Client: The target is a thiol:disulfide interchange protein-like protein from Afipia.

Target sequence: MLRLGFARAAVIARGVKIGPISSIEGYGAALRTSSTISRFALVEIGADWCEFCQIITERILPNPEVAELLAQMALIRIDVTSMSESNKKLLTSLAVDGPPTVFVSDTHTGREYPKTRSVGSFDAESLITRLQHFAR

Starting minibinder sequence: SEMREGLEWMADRALERLRRAGRDDGARAAEALLGVWREAEEMVEAERSLTPEEKRRILRELVDYSIRRYRELVA

Computed backbone of the complex, before any changes:
Amino acid sequence: MLRLGFARAAVIARGVKIGPISSIEGYGAALRTSSTISRFALVEIGADWCEFCQIITERILPNPEVAELLAQMALIRIDVTSMSESNKKLLTSLAVDGPPTVFVSDTHTGREYPKTRSVGSFDAESLITRLQHFAR
Amino acid sequence: SEMREGLEWMADRALERLRRAGRDDGARAAEALLGVWREAEEMVEAERSLTPEEKRRILRELVDYSIRRYRELVA
């Protein structure tokens, strides 16, 4: 009866979230940890003062179809609530101009996969379309 | 504040891109936008009828607007 629902919840609960990250060194460690789980990581850059960042974490990522795709990936959370020098260096190294930003990274090489970056607002449907390529 | 520092860095990034591209009108607009936000921050912080939570909510909405405008300016 509820075994399939429980199994989906367990898979979602076992999805690995790594972070919050706020330095180049921390990001490198997060990629290494992620590589033991999946070739792919969704990288999310957010801040507490960023309204759409709340929507990403509370509405978009928990969407059942998104969560199912993310269960096959690592999730690396970069938190730039404090725009420290280490965060500025990290964002500059990733060519990120600020929150909100998401993209898919290769966990072995650290390279961003082309056409996976979203900057600013987006919806669950567009994210699903991008992530489907990495679940197969 | 963390909000101010974050937005100021984003504004500096936008200004750098616009000036490097020779888009002087966009750079002036980006500077003006930061100035408007700073003035709004001062007004909101001085408003005695608002709770700290209400001030934070209003300032977050203004930051969200500013982020969208910077994205549009550099596009």

Consultant: Every structure and binding outcome here is predicted rather than measured.

Client: Would you expect G6K to help this binder engage the target?

Consultant: No, it should hinder engagement severely. The binder's Gly6, in helix 1, just brushes the target's Trp49 and Met83. With lysine, no reliable bound arrangement emerges, perhaps because a long, charged side chain cannot fit there.

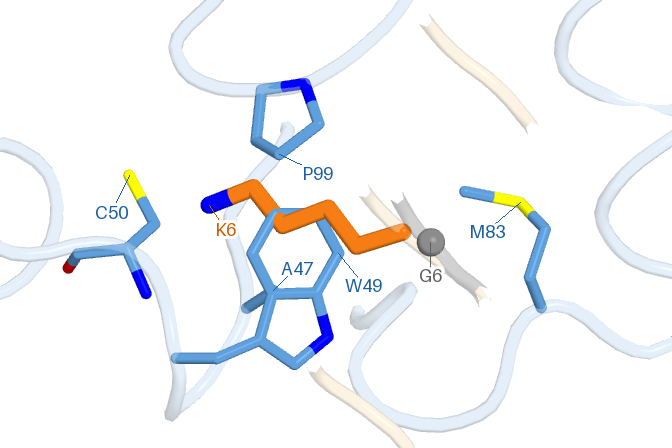
G6K overlaid on the earlier pose, with the old residue gray, the new one orange, and target residues including Trp49 and Met83 blue. Only one of the repeated predictions is pictured each time, with dashes for its possible hydrogen bonds; the text follows the consensus of the predictions, so the two can differ.

Client: Suppose I introduce E5L. What happens to binding?

Consultant: Predicted binding stays put. Glu5 in helix 1 only grazes the target's Met83, and leucine finds no lasting partner, so its hydrophobic surface apparently goes unused.

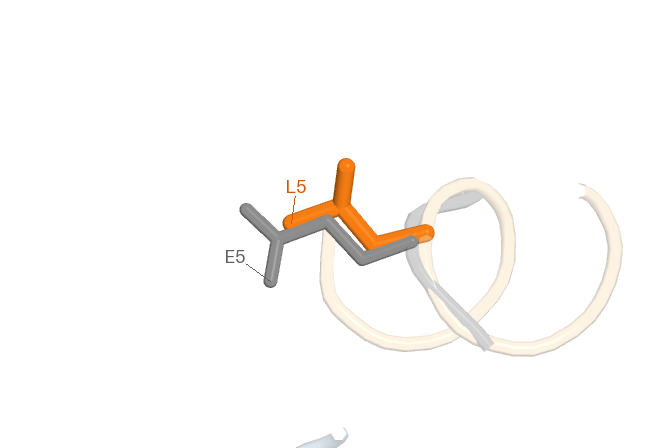
E5L, with no target residue near enough to draw.

Client: Does R17E disrupt the binder's association with the target?

Consultant: No, modelled association is essentially unaffected. Helix 1 loses the salt bridges from both Arg17 and Arg13 to the target's Asp97. However, Arg71 in helix 3 forms one instead, which may compensate.

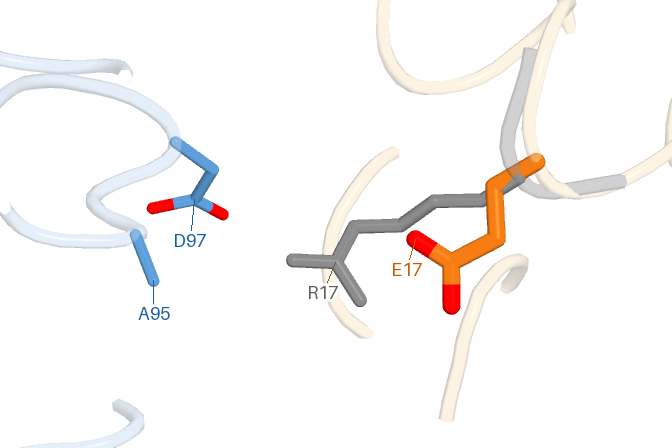
R17E beside the target's Ala95 and Asp97.

Client: Would you expect M3R, M10R and D64E together to destabilise the complex?

Consultant: Yes, the complex is likely destabilised badly. Originally, both helix 1 methionines lie against the target's Trp49, Met10 also meets Gly98, and Asp64 in helix 3 rests on Glu51. The mutant has no dependable pose. Putting charges into hydrophobic contacts could be responsible, but no single change can be blamed.

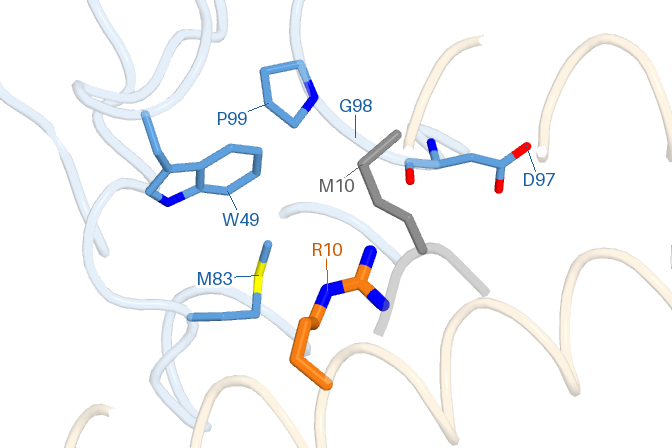
M10R overlaid on the earlier pose, near the target's Trp49, Asp97 and Gly98.

Client: Should R17M help engagement?

Consultant: No, predicted engagement seems unaffected. Methionine makes no stable contact, and the binder's Arg71 again replaces Arg13 and Arg17 in pairing with the target's Asp97. The charge at position 17 looks dispensable.

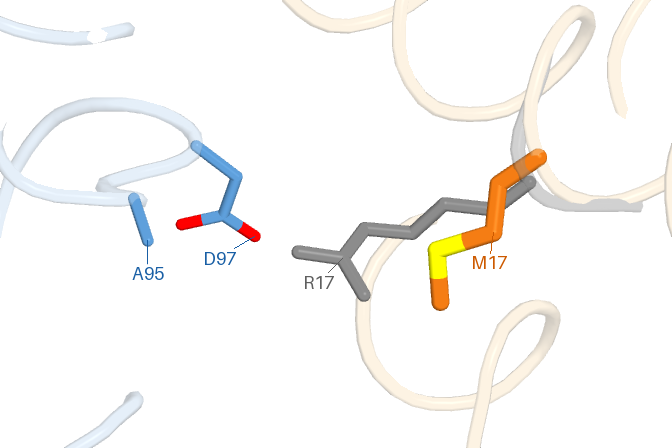
R17M near the target's Ala95 and Asp97.

Client: What happens to binding with W9F?

Consultant: Predicted binding increases, and this mutant becomes the running best. Like tryptophan, Phe9 in helix 1 nestles against the target's Met83, Lys88, Leu91 and Asp97, while the binder's Met10 loses touch with Trp49. The smaller ring may fit this partly hydrophobic patch more comfortably, though the contacts don't explain the gain.

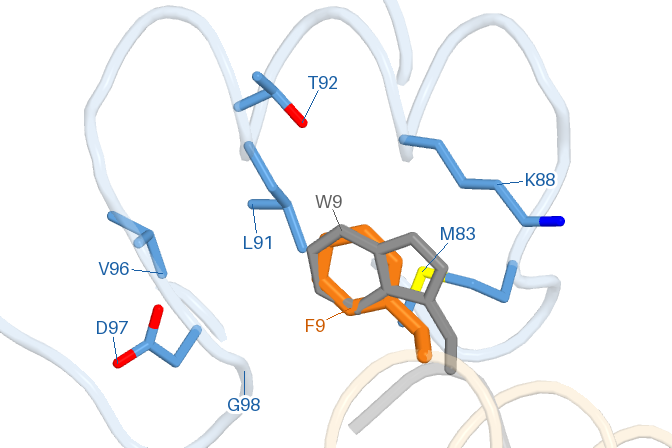
W9F among the target's Met83, Lys88, Leu91 and Asp97.

Client: Does adding R60K disrupt association?

Consultant: No, association should be about the same. In the running best, Arg60 of helix 3 only skims the target's Asp48 and Trp49. Lysine keeps the charge, hydrogen-bonds to the Asp48 backbone and leans on Trp49, without evident benefit.

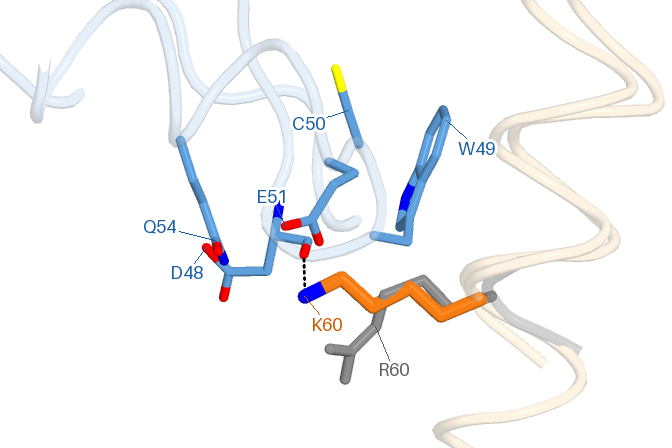
R60K near the target's Asp48 and Trp49.

Client: Would you expect V63R to destabilise the complex?

Consultant: Yes, the predicted complex is much less stable. Val63 in helix 3 sits against the target's Trp49. Arginine keeps that contact, adding a hydrogen bond to its backbone and a salt bridge to Glu51. Those additions don't account for the decline; accommodating a bulky, charged group beside the ring may cost more than they return.

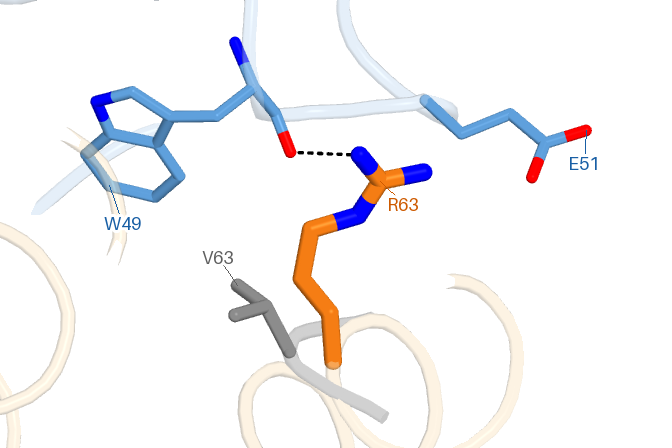
V63R with the target's Trp49 and Glu51.

Client: Would M10H help the binder engage?

Consultant: No, it should greatly hinder engagement. The binder's Met10 lies on the target's loop at Gly98, and histidine leaves no convincing pose. Glycine exposes its backbone to close approach, which may suit a flexible, nonpolar chain better than a rigid, polar ring.

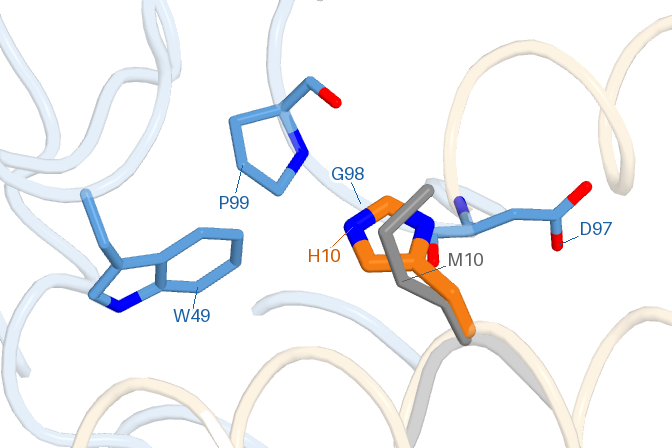
M10H overlaid on the earlier pose, near the target's Gly98 and Pro99.

Client: Say I introduce R60F. What happens to binding?

Consultant: It is predicted to hold steady. Where arginine made only glancing contact, phenylalanine rests on the target's Trp49 and Glu51, and the binder's Met10 regains Trp49. Position 60 appears to accept quite different chemistries.

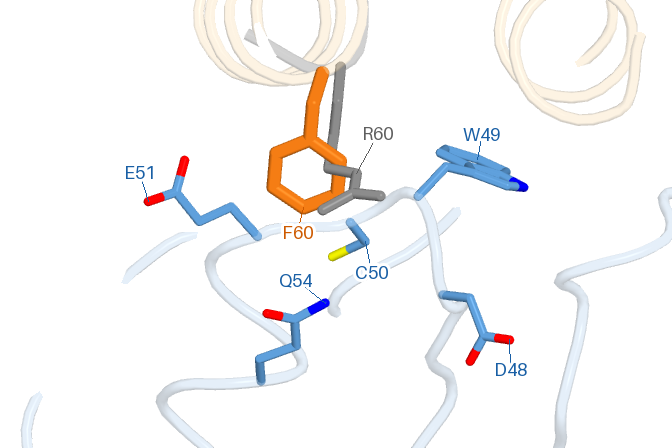
R60F near the target's Trp49 and Glu51.

Client: Does M10N disrupt association?

Consultant: Yes, modelled association is heavily disrupted. Asparagine touches the target's Asp97 instead of Gly98, and a new hydrogen bond from the binder's Arg17 to the Ala95 backbone doesn't rescue it. Together with histidine, this suggests position 10 needs methionine's nonpolar reach.

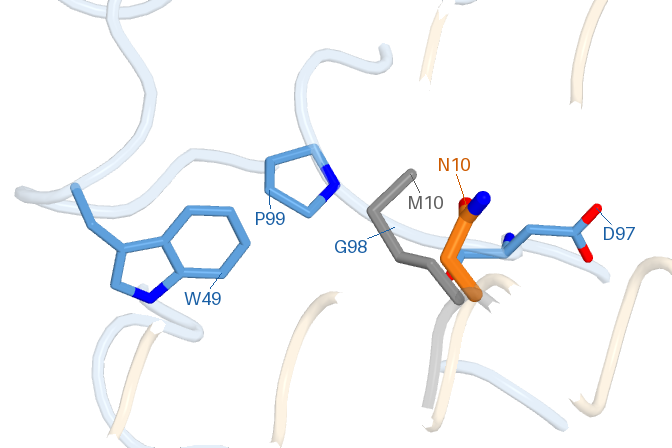
M10N beside the target's Asp97 and Gly98.

Client: Is I67R likely to destabilise the complex?

Consultant: No, stability likely stays the same. This helix 3 position trades the target's Trp49 for Pro100, while the binder's Met10 picks up Trp49. Arginine may be tolerated here because it can reach away from the ring.

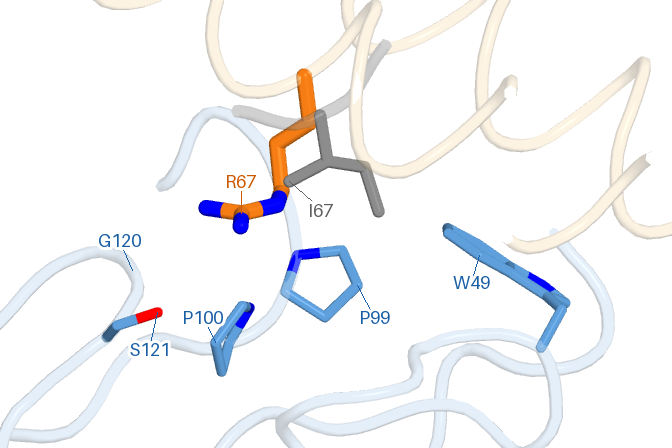
I67R near the target's Trp49 and Pro100.

Client: Would you expect R13N to help engagement?

Consultant: No, I'd expect little difference. Asparagine still touches the target's Asp97 but cannot form a salt bridge, and the binder's Arg17 loses its bridge too. Once more Arg71 steps in, suggesting that Asp97's partner is interchangeable.

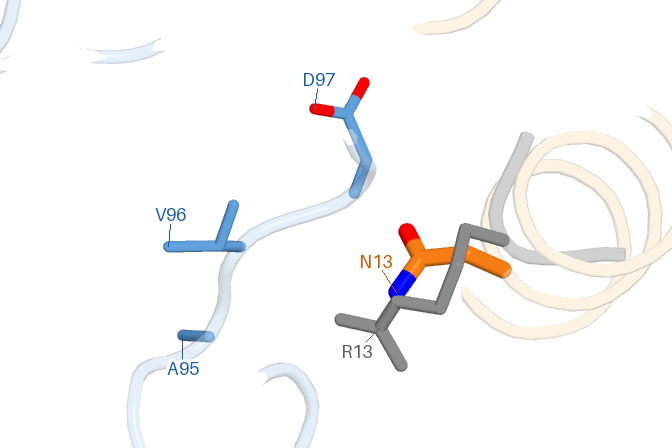
R13N next to the target's Val96 and Asp97.

Client: And if I introduce D64N, what happens to binding?

Consultant: Computed binding increases, so D64N joins W9F in the running best. The binder's Asp64 held a negative charge close to the target's Glu51. Asparagine is similar in size but neutral, and hydrogen-bonds to the backbone of Trp49 and Glu51 while contacting Cys50. Relieving repulsion and gaining a hydrogen-bond donor plausibly both help.

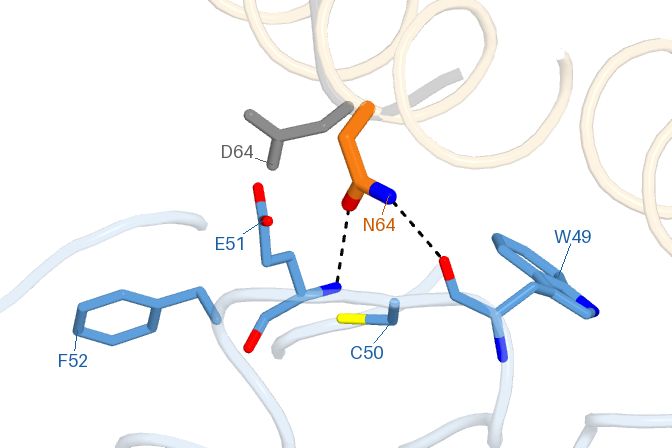
D64N with the target's Trp49, Cys50 and Glu51.

Client: Does R48P disrupt association?

Consultant: No, predicted association is unaffected. Position 48 lies in a binder loop, where neither arginine nor proline keeps contact with the target.

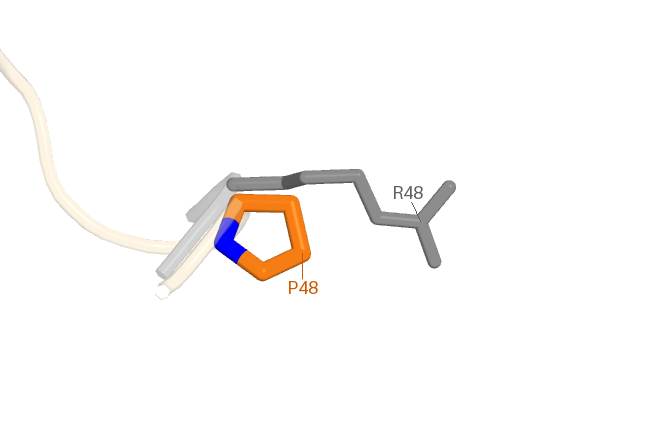
R48P, with no target residue within drawing range.

Client: Would E2F destabilise the complex?

Consultant: No, modelled stability hardly moves. Glu2, at the start of helix 1, touches the target's Thr81, and phenylalanine extends this to Ser82. These small, polar residues probably offer a ring little hydrophobic surface.

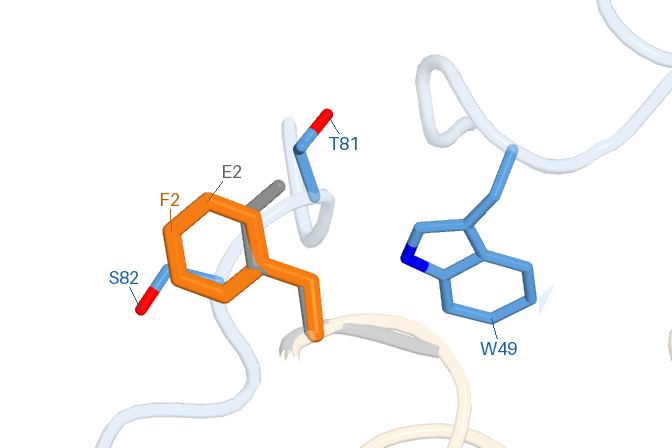
E2F near the target's Thr81 and Ser82.

Client: Would you expect R56Y, V63L and I67M together to help engagement?

Consultant: Yes, they should help, and all three enter the running best. Along helix 3, Tyr56 lightly touches the target's Asp48 and Trp49, where arginine had no regular contact. Leu63 meets Trp49 more fully than valine did in the previous running best, and Met67 reaches beyond Trp49 to Cys50 and Pro99. The binder's Arg60 also settles on Trp49, although Arg71 loses its backbone hydrogen bonds to Gly98 and Pro100. Fuller packing around the tryptophan may explain the gain, but the changes' individual shares are unknown.

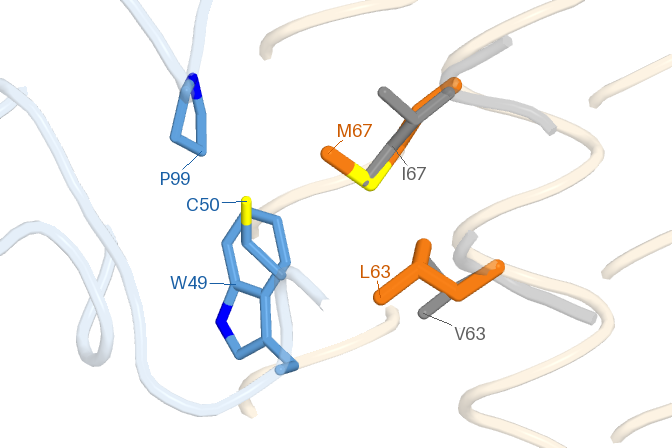
I67M and V63L around the target's Trp49, Cys50 and Pro99.

Client: Suppose I combine G6A, L7A and R60K. What happens to binding?

Consultant: Predicted binding stays put, so these aren't kept. In helix 1, Ala6 presses on the target's Trp49, which glycine only brushed, and position 7 still has no steady partner. Lys60 keeps Trp49 but gives up arginine's Glu51 contact and hydrogen bond to Gln54. The binder's Met10 regains Trp49 while Met67 loses Cys50, so gains and losses may cancel.

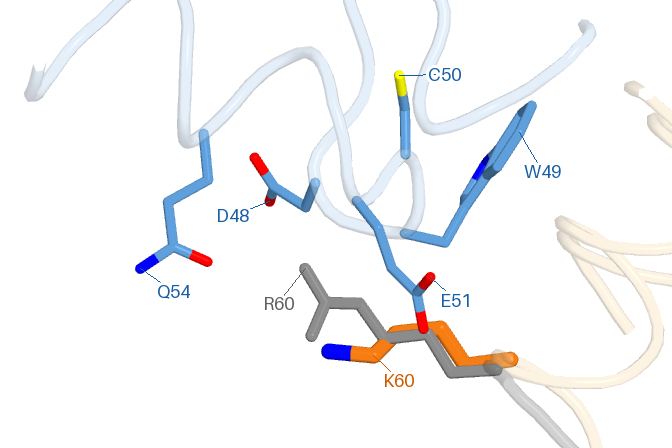
R60K near the target's Trp49, Glu51 and Gln54.

Client: Which design is best overall?

Consultant: The one carrying W9F, R56Y, V63L, D64N and I67M. It is predicted to bind far better than the start, with a confidently modelled interface.

Its sequence is: SEMREGLEFMADRALERLRRAGRDDGARAAEALLGVWREAEEMVEAERSLTPEEKYRILRELLNYSMRRYRELVA

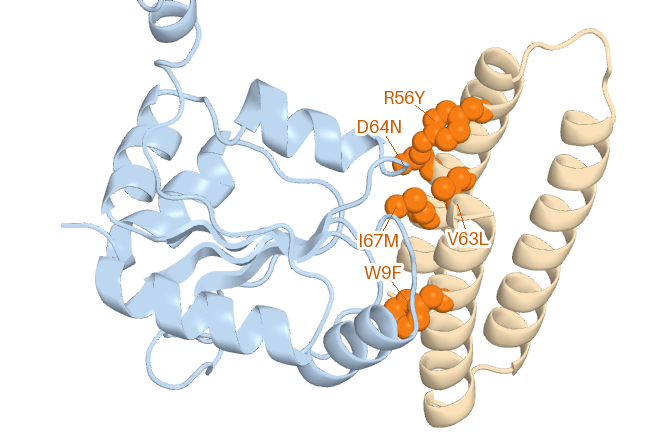
The whole final complex, target pale blue and binder pale orange, with side chains that differ from the start as orange spheres.

Client: What does this target want from a binder?

Consultant: The predictions favor hydrophobic packing around the target's Trp49, supplied by the binder's Met3, Leu63 and Met67, the last also reaching Cys50 and Pro99. They prefer phenylalanine to tryptophan at binder position 9, against Met83, Lys88 and Leu91, and methionine at 10, over Gly98. At 64 they favor a neutral amide that can hydrogen-bond to the backbone of Trp49 and Glu51.

The target's Asp97 consistently finds an arginine, but which one seems to matter little. Binder positions 2, 5, 48 and 60 tolerate the changes tried, and position 6 seems best kept small.

The predictions argue against lysine at 6, polar residues at 10, arginine at 63 and a negative charge at 64, facing the target's Glu51.